The surface this antibody Fv covers is the end of a helix, the proline-rich loop that follows it, and a neighboring strand and turn. The target is a PaaI family thioesterase.

Target sequence: MTAESTPNNPPPQRDWAQNRFATLLHLPPLEMRDGGARMEFVVEEIHLRPGGVVHGGVFATVLDTVTGYVGYIVGPPNHEVLTMQLNVNMTSTAKLGDRLIATAKALHSGRRTAVVHGELRRDDGKLLATGSATLFYVKGEISS

Starting binder: VH: EVQLVESGGGLVKPGGSLKLSCAASGFDFDLWDFSWVRQTPEKRLEWVAMINDDGSTTYYPDSVKGRFTISRDNAKNTLYLQMSSLRSEDTAMYYCARVRGLYALDYWGQGTLVTVSA VL: DIQMTQSPASQSASLGESVTITCLASQTVENNLAWYQQKPGKSPQLLIYAASFLKDGVPSRFSGSGSGTKFSFKISSLQAEDFVSYYCQQFGNNSLTFGGGTKLEIK

Co-folded model of the target and the binder:
Amino acid sequence: MTAESTPNNPPPQRDWAQNRFATLLHLPPLEMRDGGARMEFVVEEIHLRPGGVVHGGVFATVLDTVTGYVGYIVGPPNHEVLTMQLNVNMTSTAKLGDRLIATAKALHSGRRTAVVHGELRRDDGKLLATGSATLFYVKGEISS
Amino acid sequence: EVQLVESGGGLVKPGGSLKLSCAASGFDFDLWDFSWVRQTPEKRLEWVAMINDDGSTTYYPDSVKGRFTISRDNAKNTLYLQMSSLRSEDTAMYYCARVRGLYALDYWGQGTLVTVSA
Amino acid sequence: DIQMTQSPASQSASLGESVTITCLASQTVENNLAWYQQKPGKSPQLLIYAASFLKDGVPSRFSGSGSGTKFSFKISSLQAEDFVSYYCQQFGNNSLTFGGGTKLEIK
Repeated sequence: MTAESTPNNPPPQRDWAQNRFATLLHLPPLEMRDGGARMEFVVEEIHLRPGGVVHGGVFATVLDTVTGYVGYIVGPPNHEVLTMQLNVNMTSTAKLGDRLIATAKALHSGRRTAVVHGELRRDDGKLLATGSATLFYVKGEISS
Repeated sequence: EVQLVESGGGLVKPGGSLKLSCAASGFDFDLWDFSWVRQTPEKRLEWVAMINDDGSTTYYPDSVKGRFTISRDNAKNTLYLQMSSLRSEDTAMYYCARVRGLYALDYWGQGTLVTVSA
Repeated sequence: DIQMTQSPASQSASLGESVTITCLASQTVENNLAWYQQKPGKSPQLLIYAASFLKDGVPSRFSGSGSGTKFSFKISSLQAEDFVSYYCQQFGNNSLTFGGGTKLEIK
């Protein structure tokens, strides 16, 4: 007979709707496959800057989201993950209707830190951006 | 390098007691949860205790509840398992393991053997 | 309690072949499933967590898939060192439970 013994278990995932910034940008939930975190979305008009290409801030948001989640799952339980630095190199543009795929994997774990690499590609494989996130673990106090 | 080293195993008679230790190094011990897992002679793996990062919450399956106590000393980077009222079915290799997010056991010690026989 | 049924209990295969091992949970465990390898005389070693994430340093011939109640573990292009034992493990809100194990033997 199993005891009711789940205090301090982190939830497997939070409700995506509570990720309000991602929801504002119409970003879909992450997938767990191929040994990493993955997000796939189609470029909509809300993502565009003047001139009809995707705003660089969208690339940064997507890369921060996938790298942050990988940091969350590779770290200690009962901790939140904070981005301390995000470096994004943008190599090509994207336009309305393009299907974009972001992926992330962890590269390094320090004492209370992790380094996670992310990539954003079009569905034909063209590299659009890379990201390197340095993440910091803090003891979770759920106040949001 | 994460290292976990168990000690304290041995031969004990039914009804006896034994205390296992697990010395940890190479990481920030007080961030992590830990578990004791045993492997029976039939090679089945069985979870026997879990403890959160500050030691305030512990968990046990019914098979050992009331007989086993997990504890930790964060100043010494050491995990313990106090076993009492031992039975022959408690004979196993006992491992300590570090618990990561989503409760996988990402590092295991080498194990310490506990044999309970008359 | 969530019961984990791992199959097969043993499997023979040849070098270069692929094998699939299955774990069934008696109720959903979402993605909270891990796979372990255990060589003779050694402790288990984590290979896959969150159903499909390879632990760093694990060769890409290992893969995991599934969610909810049915999970698969696949080894492609078997190497000599792969003929050892494998276990699945879940942790839900109720307990941490291992499958019964699969011993992989060379034909």

Numbering runs sequentially along each chain, without an antibody scheme. Binder residues are marked heavy or light, and unmarked residues are the target's. All structures and binding outcomes here are computed predictions, and none is measured.

At the start, heavy CDR-H3 lies along I73 to P77, where helix becomes loop. Light F53 sits between the helix and the strand carrying M32, while heavy D28 and D53 pair with basic target residues.

According to the prediction, heavy G101D makes the binder worse at holding the target. This CDR-H3 glycine makes a backbone-to-backbone hydrogen bond with G75, and the mutant has no reliable pose. A carboxylate is probably unwelcome among the carbonyls and nonpolar side chains here.

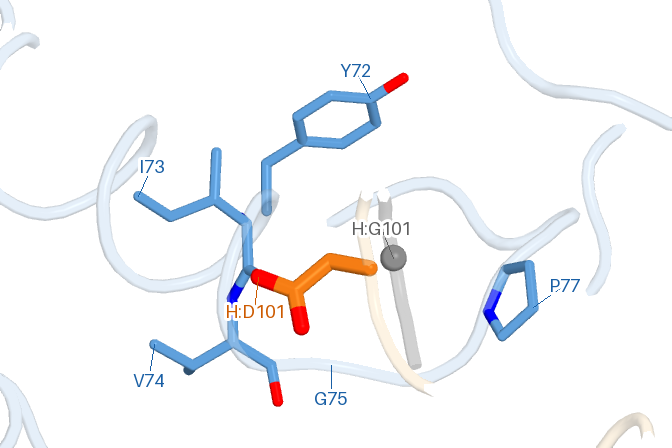
Heavy G101D laid onto the earlier pose, with the old residue gray, the new one orange, and target residues Y72 to G75 and P77 blue. In every panel, a dashed line is a polar contact in that particular model; some don't hold up in repeat predictions, and the text doesn't count them.

Heavy R100E, also in CDR-H3, weakens predicted binding. The arginine rests against V74 and hydrogen-bonds to its backbone, whereas the glutamate mutant cannot be placed with confidence. Carbonyls exposed at a helix's C-terminal end generally favor positive charge, so reversing the charge plausibly hurts.

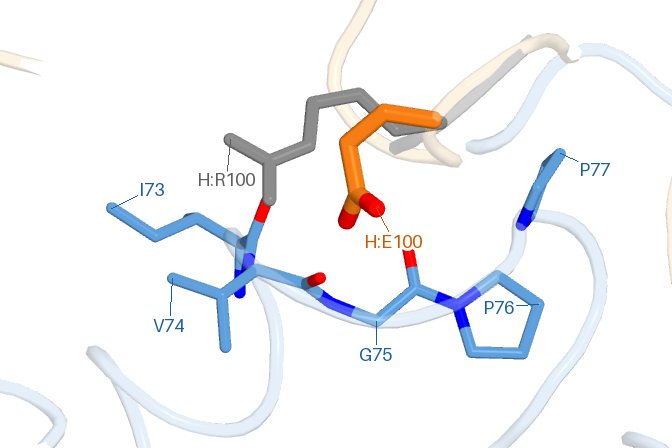
Heavy R100E overlaid on the earlier pose, beside target residues I73 to P77.

Predicted binding with light E30G holds. Neither residue makes a steady target contact from this CDR-L1 position, so there seems little to lose. The starting design remains the running best.

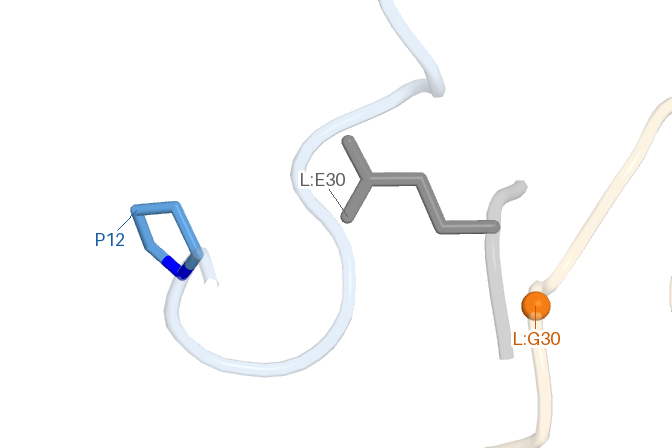
Light E30G, shown with target P12.

Light S52N modifies CDR-L2, and computed affinity holds steady. Serine only grazes M32 to G35. Asparagine packs against M32 and R33 and hydrogen-bonds to the backbones of M32 and G35, while light F53 gains V74. These added contacts bring no evident benefit, and the mutation is not kept.

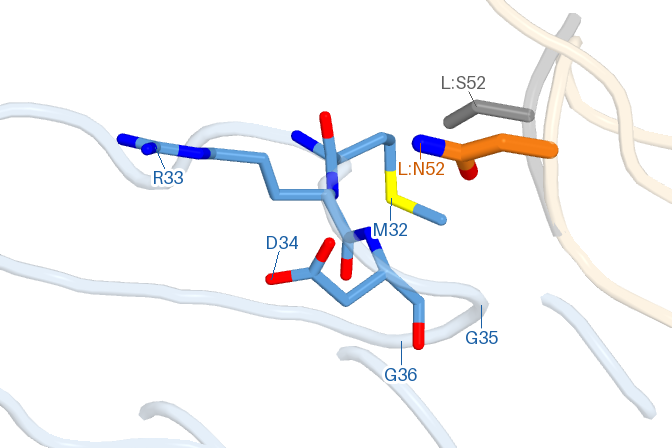
Light S52N beside target residues M32 to G36.

The prediction has light Y49D making the binder worse at holding the target. This framework tyrosine just brushes I73 and V74, yet with aspartate no dependable pose emerges. So slight a contact hardly explains the loss; placing a charge beside a hydrophobic patch may be the greater cost.

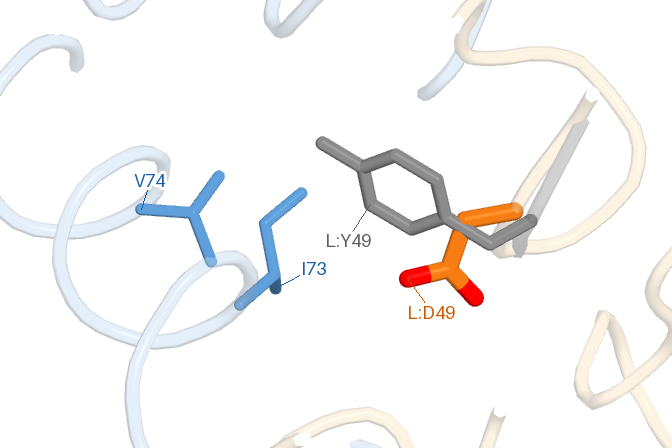
Light Y49D laid onto the earlier pose, with target I73 and V74.

Heavy R100I in CDR-H3 weakens modelled binding and leaves the pose uncertain. Isoleucine could in principle pack against V74 as arginine does, but its side chain cannot donate a hydrogen bond. Glutamate's negative charge is therefore probably only part of the story at this position.

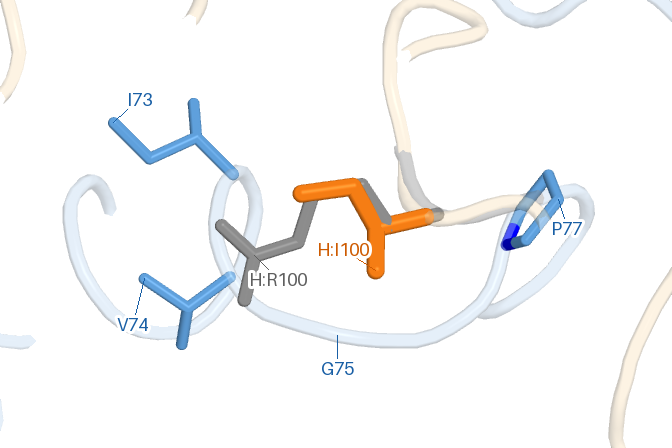
Heavy R100I overlaid on the earlier pose, near target I73, V74, G75 and P77.

Predicted binding with heavy R100P worsens, again without a settled pose. Proline restricts the backbone and has no donor to offer V74. All three replacements remove a long, positive hydrogen-bond donor, which is the simplest shared explanation.

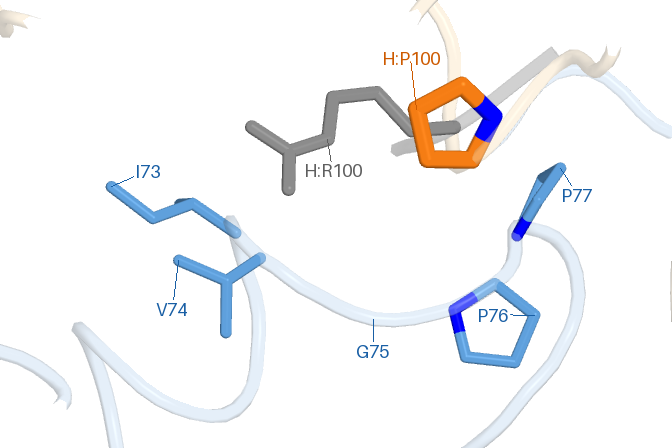
Heavy R100P laid onto the earlier pose, alongside target residues I73 to P77.

Heavy G101W alters the adjacent position, and expected affinity falls. Glycine lies close enough to bond with the G75 backbone, but the tryptophan mutant finds no convincing placement. The indole may be too bulky for so close an approach. The running best is still the starting design.

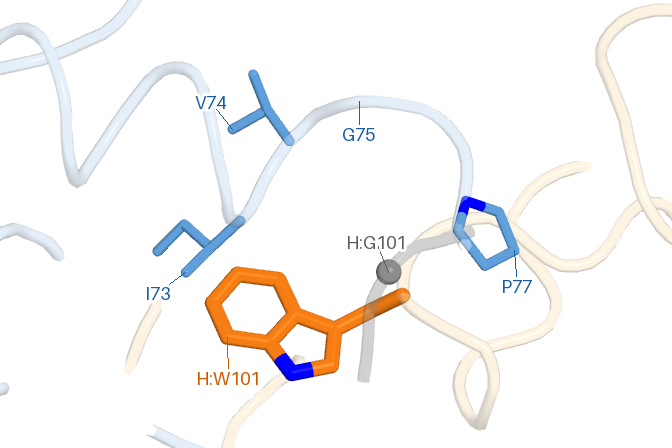
Heavy G101W overlaid on the earlier pose, near target I73, V74, G75 and P77.

By the prediction, light N31Y makes the binder far better at holding the target. This CDR-L1 asparagine scarcely reaches M32, whereas tyrosine lies against both E31 and M32, and light S52 now packs against R33. The ring probably fills a gap and gives the methionine a broad face to rest on. This mutant becomes the running best.

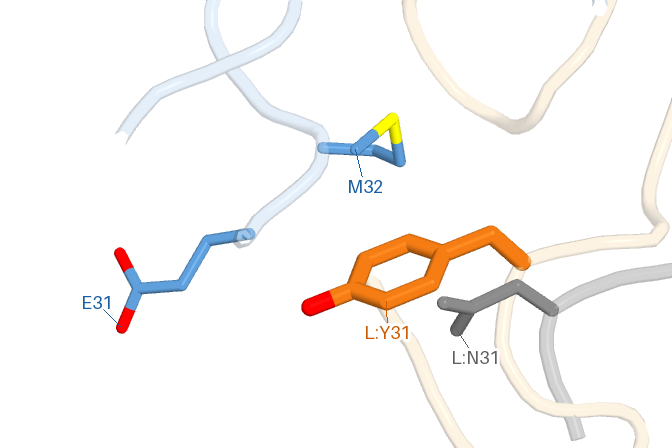
Light N31Y with target E31 and M32.

Heavy G101P in CDR-H3 strengthens predicted binding. Glycine's hydrogen bond to G75 gives way to packing against Y72, G75, P76 and P77. The pose shifts: heavy L31 gains a backbone hydrogen bond to N78 and contact with K139, and heavy R100 gains hydrogen bonding to the V74 backbone.

Unlike aspartate or tryptophan, proline is both compact and nonpolar, which may suit this tight spot, and it may also stiffen the loop. It joins light N31Y in the running best.

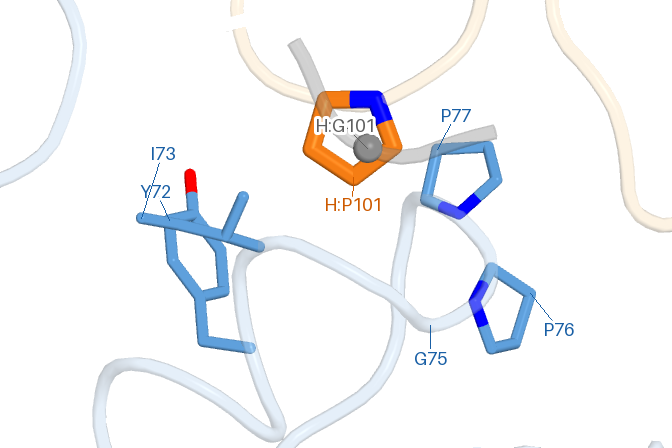
Heavy G101P among target Y72, I73, G75, P76 and P77.

Computed binding with light G92Q stays about level. In CDR-L3, glycine has no lasting contact and glutamine merely skims Q13, while heavy L102 loses its own packing there. The exchange appears to offer little and is not carried forward.

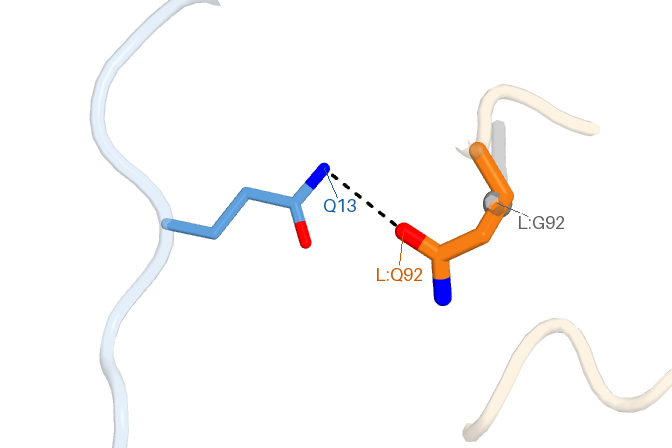
Light G92Q with target Q13.

Light F53R changes CDR-L2, and predicted affinity falls steeply. The phenylalanine nestles among M32, G35, G36, I73 and V74, bridging strand and helix. With arginine, the binder has no trustworthy pose. A hollow lined by glycines and hydrophobic side chains probably suits a flat ring and offers little to compensate a buried charge.

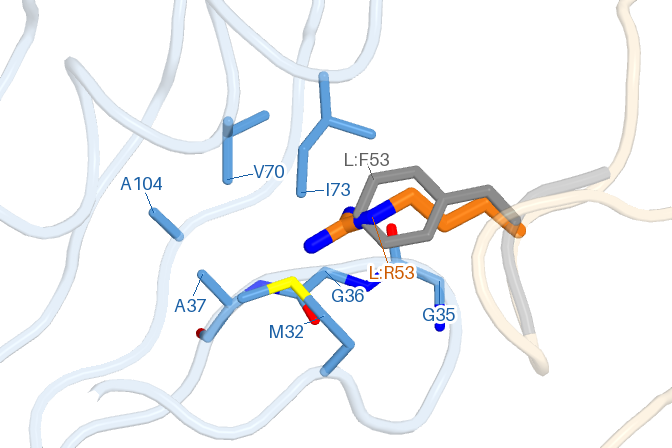
Light F53R laid onto the earlier pose, with target residues including M32, G35, G36, V70 and I73.

According to the prediction, heavy D53Y leaves the binder no better or worse at holding the target. This CDR-H2 position keeps its contact with N78 but gives up a salt bridge to K139. Elsewhere, heavy Y103 gains P11 and light N94 loses N9. The salt bridge seems dispensable, or else its loss is offset. The running best keeps aspartate.

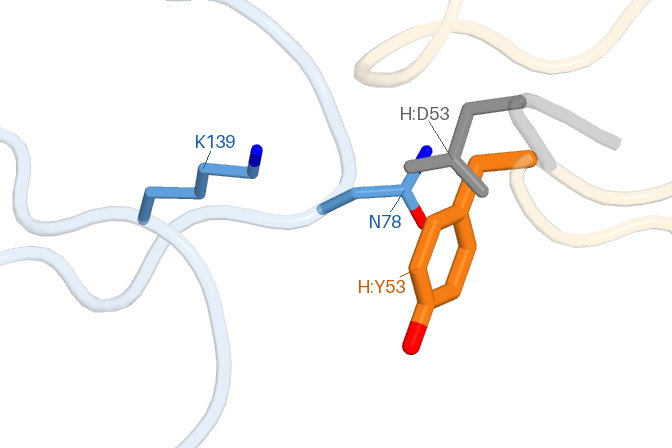
Heavy D53Y with target N78 and K139.

Light Y31F in CDR-L1 leaves modelled binding much as it is. In the running best, the tyrosine packs against M32 and Y69 and hydrogen-bonds to Y69. Phenylalanine keeps M32 and touches Q13 in place of Y69. This suggests that the advantage over asparagine comes mainly from the ring, with little owed to the hydroxyl. Tyrosine stays.

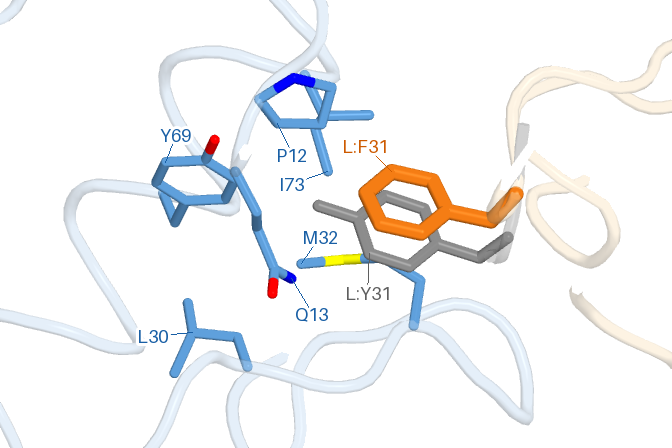
Light Y31F with target residues including Q13, M32 and Y69.

Predicted binding with heavy L102M improves. This CDR-H3 leucine, originally against I73, contacts Q13 in the running best. Methionine instead reaches M32 and I73, and the pose shifts. Light Y31 trades its hydrogen bond with Y69 for one to the M32 backbone and regains E31, while light N94 loses N9. A flexible, unbranched side chain plausibly fits better between strand and helix, and the mutation is kept.

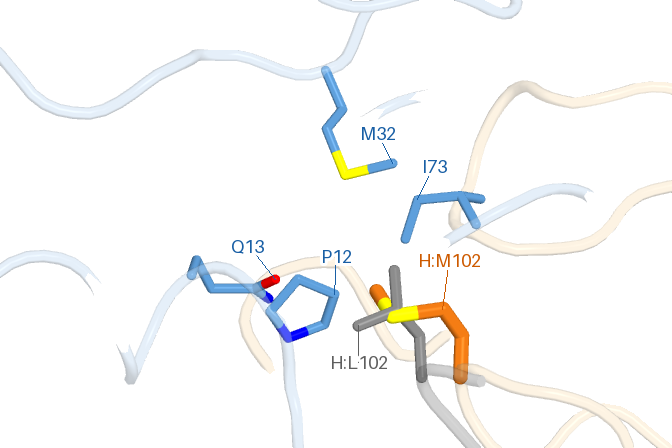
Heavy L102M with target P12, Q13, M32 and I73.

The overall best design carries light N31Y, heavy G101P and heavy L102M. It is predicted to bind far better than the start, with a confidently modelled interface.

Final binder: VH: EVQLVESGGGLVKPGGSLKLSCAASGFDFDLWDFSWVRQTPEKRLEWVAMINDDGSTTYYPDSVKGRFTISRDNAKNTLYLQMSSLRSEDTAMYYCARVRPMYALDYWGQGTLVTVSA VL: DIQMTQSPASQSASLGESVTITCLASQTVEYNLAWYQQKPGKSPQLLIYAASFLKDGVPSRFSGSGSGTKFSFKISSLQAEDFVSYYCQQFGNNSLTFGGGTKLEIK

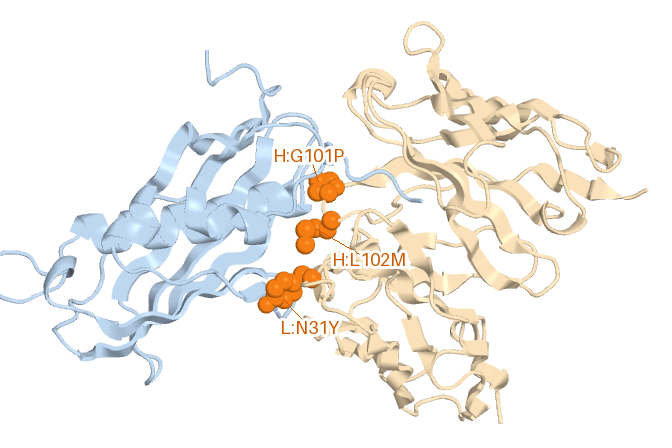
The whole final complex, with the target pale blue, the binder pale orange and the side chains that differ from the start as orange spheres.

The predictions favor a binder that covers the hydrophobic patch around M32 and I73, using phenylalanine at light 53, an aromatic ring at light 31 and methionine at heavy 102. At the helix end they favor arginine at heavy 100, hydrogen-bonding to the backbone of I73 to G75, followed by a compact proline at heavy 101 against G75 to P77.

Light 30, 52 and 92 and heavy 53 each tolerate the one substitution tried, without predicted gain. The changes to avoid are introducing charge at light 49 or 53, putting an acidic or bulky side chain at heavy 101, and removing the arginine at heavy 100.